Minibinder variants against a bS18 acetyltransferase

The target is [ribosomal protein bS18]-alanine N-acetyltransferase from a Nocardioidaceae bacterium.

Target sequence: MRLRTARLDDVPALARLERDCFGDQAWSEAVVQAELADVPGIRYVVIAAEGDSLVGYGVLTVASETADIQRVAVAAGCRRRGTGRRLLAELLHEASRRGCSTVLLELAADNVAARALYAAAGLSTVTARQDYYGPGRDAVVMSRSLDGGTAGSE

Starting binder: GYLEFLIKIAKEAIKEFYKYAKENGIKLPNKKSTRIYFHIYVVANLPRPPGATPEEHGKIQEFVIFYFLDVLKKQ

Predicted starting complex, target first:
């Protein structure tokens, strides 16, 4: 498994993976295309590939000193291989390399696996939003400081 | 239009952010800390417009954050 920057010709495969991972919360193909056509300096999209197969991807948006992790998605058959951990590490590394001091993300409160992944990377919950994804489906916001001086040794 | 709607949301968010910071004793000593606190504030507190999906709300948040960066740059 290797990491590389996404290209516009990856859009059909990414849209398929997005639908497989997120169902009715999936980004449309148009949104995926817009994410890949970003202005340099504000967006970073990384692909995890095994040969010609896309097995995961991550999306980072950088706003000066802060960054949002917009997506970490892994194909169902690859979830026990540490692909999500490697994608997250790459996104955190890129945020640090671009001079960010803070990383944030939002996710479903009941997504136990994703919360565990992010907590293991040093993110912690800073707030929750009731019914954000629908009735009874709360969001949590998680955050991490990048100013610890040891983030680059990962 | 839609752009005017987004600008109205951004201007209100900025006003409410400074009010929030003052009420909670959050010090904003420089532009860097102001940008960081505003970003966190928007992600945590920006209301989702009626009928907006979380995806649409996320794009509104992004617009608001970058609008504020531009405002601060012009000071």
């Amino acid at each position: 498994m290797r990491l590389r920057t996404a290209r516009l010709d990856d859009v059909p495969a990414l849209a398929r993976l997005e639908r497989d991972c997120f169902g009715d919360q999936a980004w449309s193909e148009a949104v995926v295309q817009a994410e890949l056509a970003d202005v340099p300096g504000i967006r970073y999209v990384v692909i995890a590939a095994e040969g010609d197969s896309l097995v995961g991807y991550g999306v980072l948006t950088v706003a000066s000193e802060t960054a949002d992790i917009q997506r970490v998605a892994v194909a169902a058959g690859c979830r026990r291989r540490g692909t999500g951990r490697r994608l997250l590490a790459e996104l955190l590394h890129e945020a640090s390399r671009r001079g960010c001091s803070t990383v944030l993300l939002e996710l479903a409160a009941d997504n136990v696996a994703a919360r565990a992944l992010y907590a293991a990377a040093g993110l912690s919950t800073v707030t929750a939003r009731q019914d954000y994804y629908g009735p009874g489906r709360d969001a949590v916001v998680m955050s991490r400081s990048l100013d610890g001086g040891t983030a680059g040794s990962e | 239009g839609y752009l005017e709607f987004l600008i109205k949301i951004a201007k209100e968010a900025i006003k409410e952010f400074y009010k929030y910071a003052k009420e909670n004793g959050i010090k904003l000593p420089n532009k860097k800390s102001t940008r960081i606190y505003f970003h966190i504030y928007v992600v945590a507190n920006l209301p989702r417009p009626p009928g907006a999906t979380p995806e649409e709300h996320g794009k509104i948040q992004e617009f608001v954050i970058f609008y504020f960066l531009d405002v601060l740059k012009k000071q």

All structures and binding outcomes here are computed predictions, not assay measurements.

Q: True or false: Gln61→Arg is predicted to weaken binding.

A: False, predicted binding becomes much stronger. Gln61, on the binder's third helix, only grazes the target's Glu106, Arg129 and Tyr132. Arginine forms a salt bridge with Glu106 and a hydrogen bond to Tyr132, which apparently outweigh having the positive Arg129 nearby. The replacement is kept.

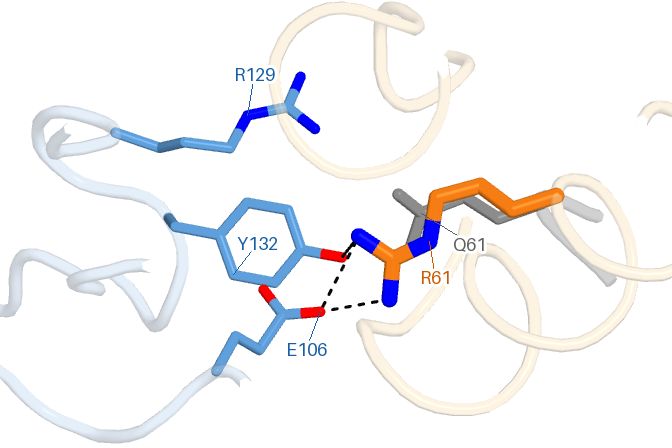
Gln61→Arg beside Glu106, Arg129 and Tyr132, with the old side chain gray, the new one orange and target residues blue. Each close-up shows one of several predicted models, with close polar atoms joined by dashes; the text goes by what most predictions agree on, which may be fewer bonds.

Q: Is predicted binding better after Asn45→Asp, or not?

A: Not. It's worse than the best design so far. At this position on the binder's second helix, both side chains merely brush the target's Arg129. The added negative charge yields no salt bridge, and the contacts leave the decline unexplained.

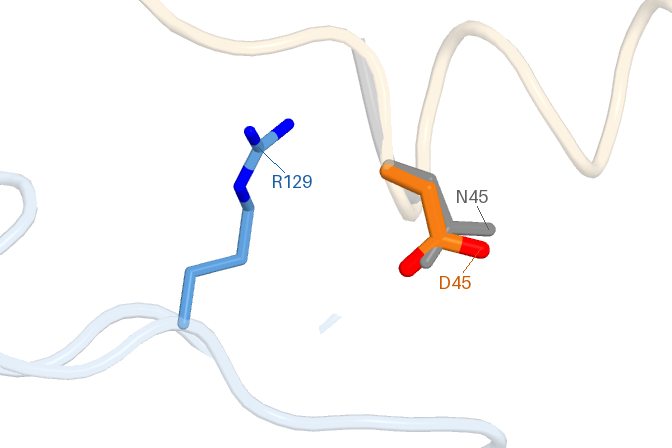
Asn45→Asp near the target's Arg129.

Q: Claim: Asn45→Phe + Leu46→Ala is predicted to bind better than the best design so far. Agree or disagree?

A: Agree, predicted binding improves. Phe45 rests against the target's strand residues Val126 and Thr127, while Ala46, in the following loop, preserves the backbone hydrogen bond to Arg129. The binder's Ala44 gains packing on Val141, and its Glu55 eases away from Val31. The new nonpolar contacts plausibly help, though neither replacement is tested alone. Both are carried forward.

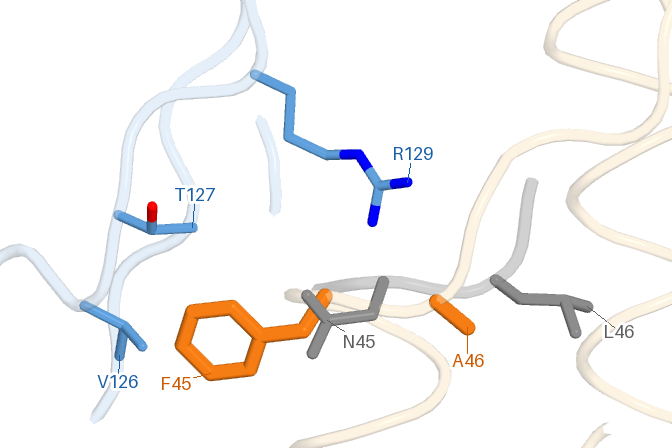
Asn45→Phe + Leu46→Ala with the target's Val126, Thr127 and Arg129.

Q: True or false: Ile40→Thr weakens modelled binding.

A: False; modelled binding barely shifts. The smaller, more polar threonine, also branched near the backbone, still sits against the target's Leu104 from the second helix. The binder's Ala44 and Phe45 lose their packing on Val141 and Val126, respectively. Ile40 stays.

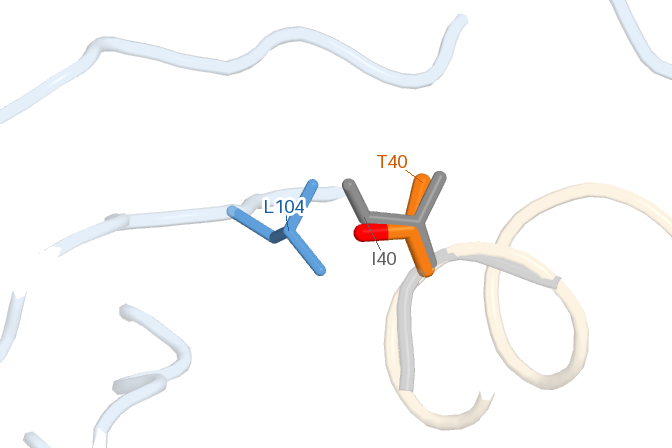
Ile40→Thr beside the target's Leu104.

Q: Is binding expected to improve after Arg35→Glu + Ile36→Leu, or not?

A: Not. It's predicted to be far worse, with no reliable bound arrangement. On the second helix, Arg35 normally hydrogen-bonds to the target's Ser64 and pairs with Glu65, which Ile36 also touches. Glutamate would face a like charge there, a plausible problem, but leucine may contribute too.

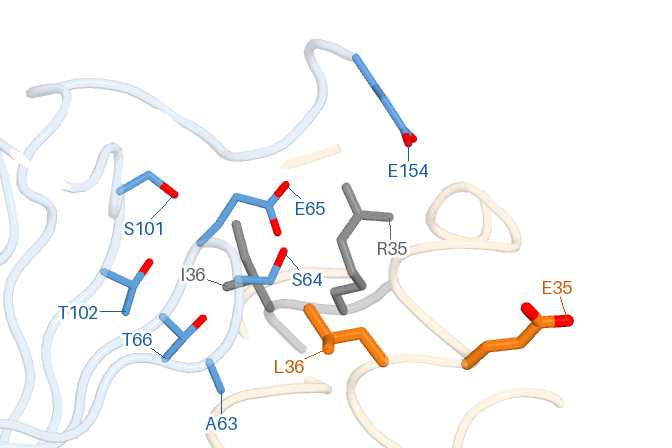
Arg35→Glu + Ile36→Leu overlaid on the earlier pose, near the target's Ser64, Glu65 and Thr66.

Q: Claim: the Glu55→Tyr variant beats the best design so far in predicted binding. Agree or disagree?

A: Disagree; predicted binding is much worse. Glu55, on the third helix, only skims the target's Val31, and tyrosine finds no lasting partner. The binder shifts, losing Arg35's hydrogen bond to Ser64 and the packing of His39 on Asp68 and Ala44 on Val141. The old local contact does not explain so wide a disturbance.

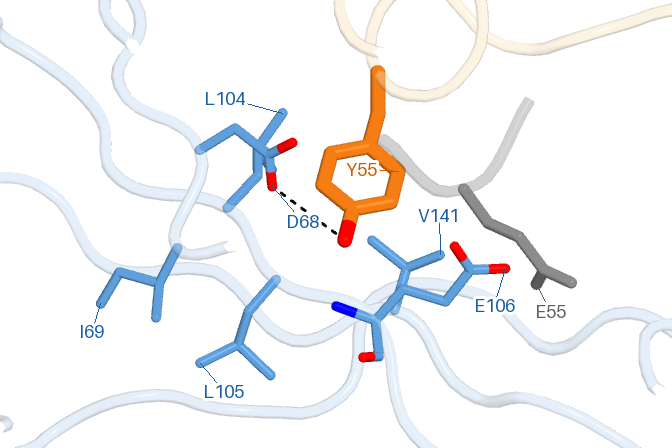
Glu55→Tyr with the old binder overlaid on the new pose, showing the target's Asp68, Leu104, Glu106 and Val141.

Q: True or false: Lys32→Thr + Leu69→Arg lowers predicted affinity.

A: True, predicted affinity falls sharply, and the binder's placement becomes uncertain. Lys32 on the second helix lies against the target's Glu65, and Leu69 on the third covers Ala63 and Ser64. Shortening the lysine or putting a charge on that small patch could each be responsible.

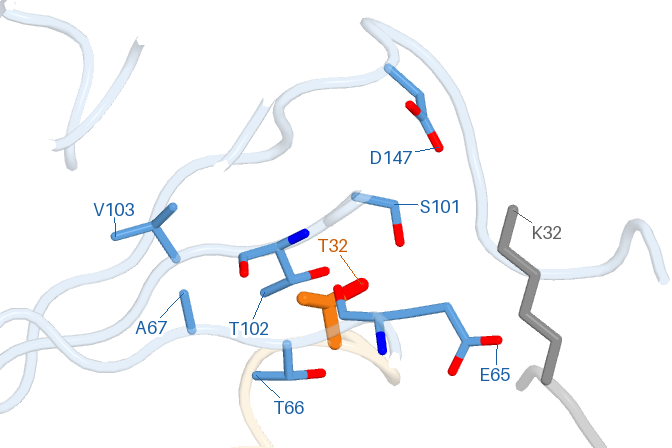
Lys32→Thr overlaid on the earlier pose, near the target's Glu65, Thr66 and Asp147.

Q: Is computed binding better after Asn30→Gln + Ile36→Leu, or not?

A: Not. It's far worse, and no dependable pose emerges. The binder's loop residue Asn30 has no regular target partner, whereas Ile36 leans on the target's Glu65. Both variants containing Leu36 fare badly, hinting that isoleucine's shape matters, though neither isolates it.

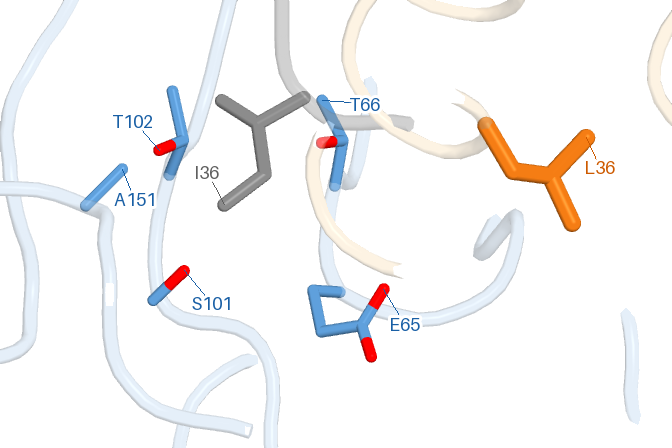
Ile36→Leu overlaid on the earlier pose, near the target's Glu65, Thr66 and Thr102.

Q: Claim: Lys31→Glu + Glu62→Thr improves predicted binding. Agree or disagree?

A: Disagree; predicted binding is far worse, without a trustworthy docking position. Lys31, on the second helix, makes no consistent target contact, but Glu62, on the third, forms a salt bridge with the target's Arg43. Short, neutral threonine cannot supply that pairing, a likely cost, although the charge reversal at 31 may also matter.

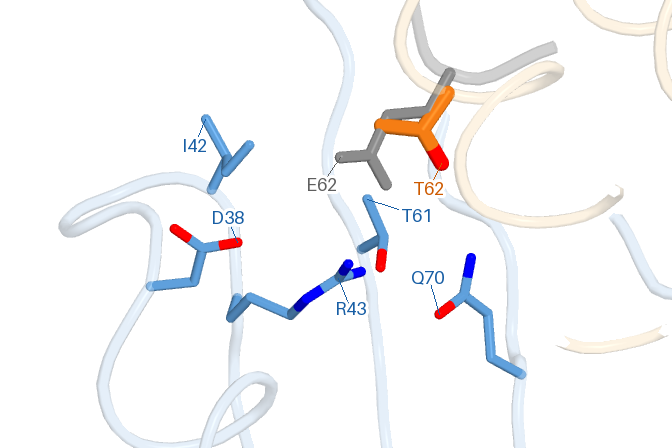
Glu62→Thr near the target's Ile42, Arg43 and Thr61.

Q: True or false: Pro29→Asn + Leu69→Phe makes for a weaker binder in the model.

A: True, it is predicted to be weaker. Binder loop position 29 lacks a stable target contact either way. Phe69 covers the target's Ala63 and Ser64 as leucine does, and the binder's Glu55 regains Val31. These contacts don't explain the loss; a looser loop or a bulkier ring might.

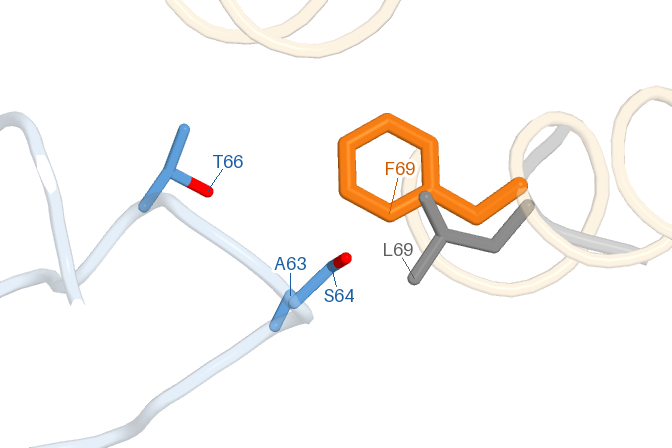
Leu69→Phe beside the target's Ala63, Ser64 and Thr66.

Q: Is predicted binding better after Ala44→Glu + Ala46→Asp, or not?

A: Not. It's much worse, and the model cannot place the binder reliably. Both alanines, where the second helix gives way to a loop, make backbone hydrogen bonds with the target's Arg129, and Ala44 also nestles against Val141. Larger, charged side chains may not suit this close approach, even beside an arginine.

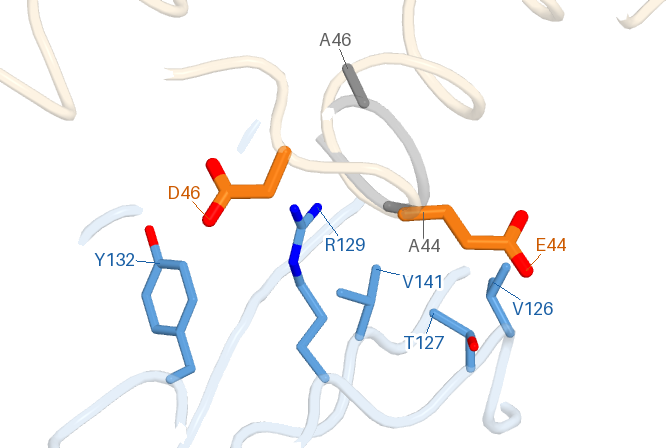
Ala44→Glu + Ala46→Asp overlaid on the earlier pose, near the target's Val126, Arg129 and Val141.

Q: Claim: Glu55→His + Leu69→Ile is a better predicted binder than the best design so far. Agree or disagree?

A: Disagree; predicted binding is about equal. His55 settles against the target's Trp27 and Val31 and hydrogen-bonds to Glu35, so a ring can fit here, despite the tyrosine result. The binder's Lys59 gains a salt bridge with Asp38. However, Ile69 keeps only Ala63, Ala44 loses Val141, and Phe45 loses Val126. Gains and losses may cancel, and neither replacement is kept.

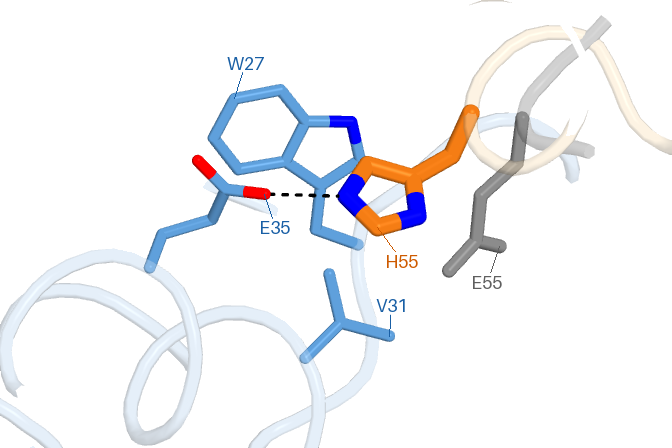
Glu55→His with the target's Trp27, Val31 and Glu35.

Q: True or false: Lys31→Leu + Phe66→Leu is expected to weaken binding.

A: True, predicted binding weakens greatly, leaving no credible pose. The binder's Lys31 has no steady partner, while Phe66, on the third helix, lies across the target's Ile42 and Ala63. Leucine may cover that nonpolar surface less well, but both variants that replace Lys31 do poorly, so the cause stays open.

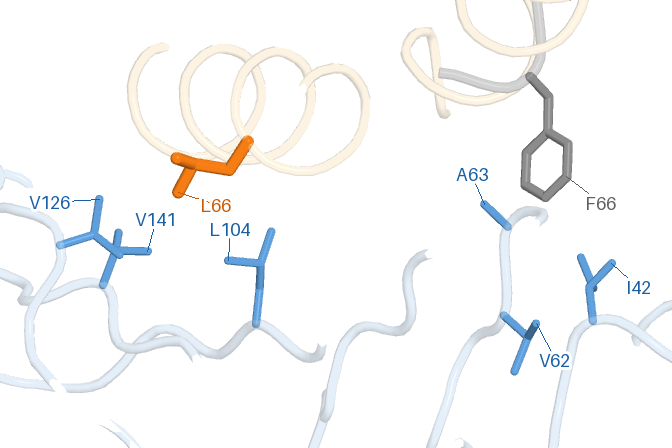
Phe66→Leu overlaid on the earlier pose, near the target's Ile42, Val62 and Ala63.

Q: Is modelled binding better after Arg35→Asn, or not?

A: Not. It's far worse, with the bound position unresolved. Asparagine lacks the charge and reach with which the binder's Arg35 engages the target's Glu65 and Ser64. This lone replacement suggests that losing arginine could also account for the earlier Glu35 result.

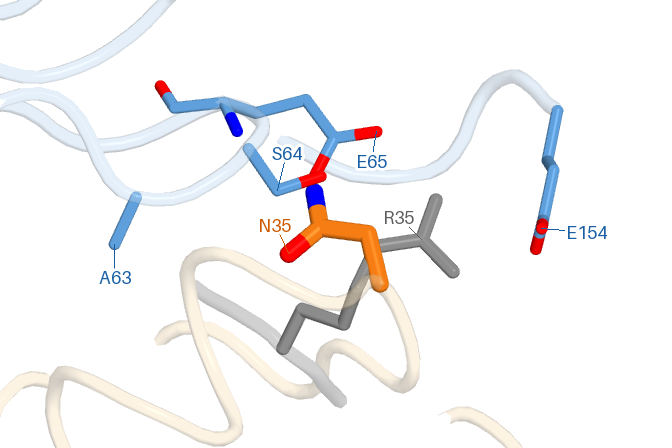
Arg35→Asn overlaid on the earlier pose, near the target's Ser64 and Glu65.

Q: Claim: Arg48→Gly gives better predicted binding. Agree or disagree?

A: Disagree; predicted binding is much worse, and no convincing complex forms. From the loop between the binder's second and third helices, Arg48 lies along the target's Tyr132 and hydrogen-bonds to its backbone. Glycine removes that side chain and probably loosens the loop.

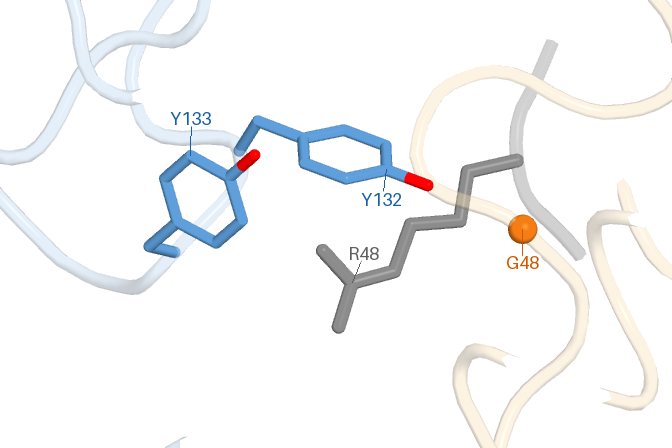
Arg48→Gly overlaid on the earlier pose, near the target's Tyr132 and Tyr133.

Q: True or false: Arg61→Asp reduces predicted affinity.

A: True, predicted affinity drops. The salt bridge with the target's Glu106 gives way to neighbouring negative charges, and the binder's Ala44 loses its backbone hydrogen bond to Arg129. New contacts from the binder's Val43 to Glu106 and Arg48 to the Asp131 backbone apparently do not compensate. With the glutamine result, this points to a preference for positive charge at 61.

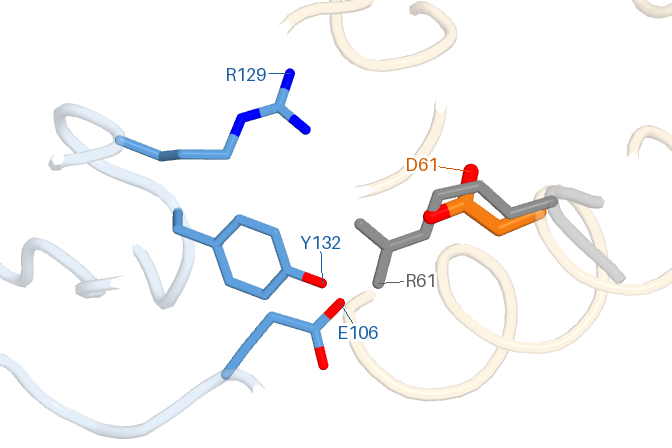
Arg61→Asp beside the target's Glu106, Arg129 and Tyr132.

The best design overall carries Gln61→Arg + Asn45→Phe + Leu46→Ala. It is predicted to bind far better than the starting binder, through a confidently modelled interface.

Final binder: GYLEFLIKIAKEAIKEFYKYAKENGIKLPNKKSTRIYFHIYVVAFAPRPPGATPEEHGKIREFVIFYFLDVLKKQ

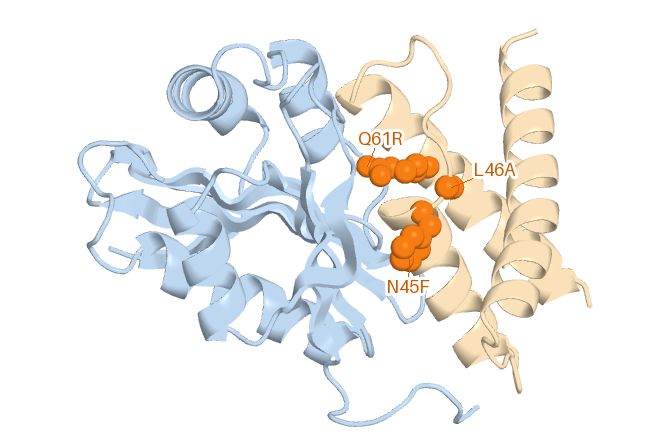
The final complex, with the target pale blue, the binder pale orange and the replaced side chains as orange spheres.

The predictions favor long, positive side chains at binder positions 61 and 35, facing the target's Glu106 and Glu65, and arginine at 48 against Tyr132. Evidence from paired replacements also supports Phe45 on Val126 and Thr127, small residues at 44 and 46 beside Arg129, Glu62 opposite Arg43, Lys32 and Ile36 against Glu65, and nonpolar Phe66 and Leu69 around Ala63. The binder's His39, never varied, hydrogen-bonds to Asp68, and position 40 accepts isoleucine or threonine against Leu104.

The predictions argue against shortening the arginines at 35, 48 and 61, against tyrosine at 55, and against aspartate at 45 or acidic residues together at 44 and 46, however inviting the target's nearby Arg129 looks.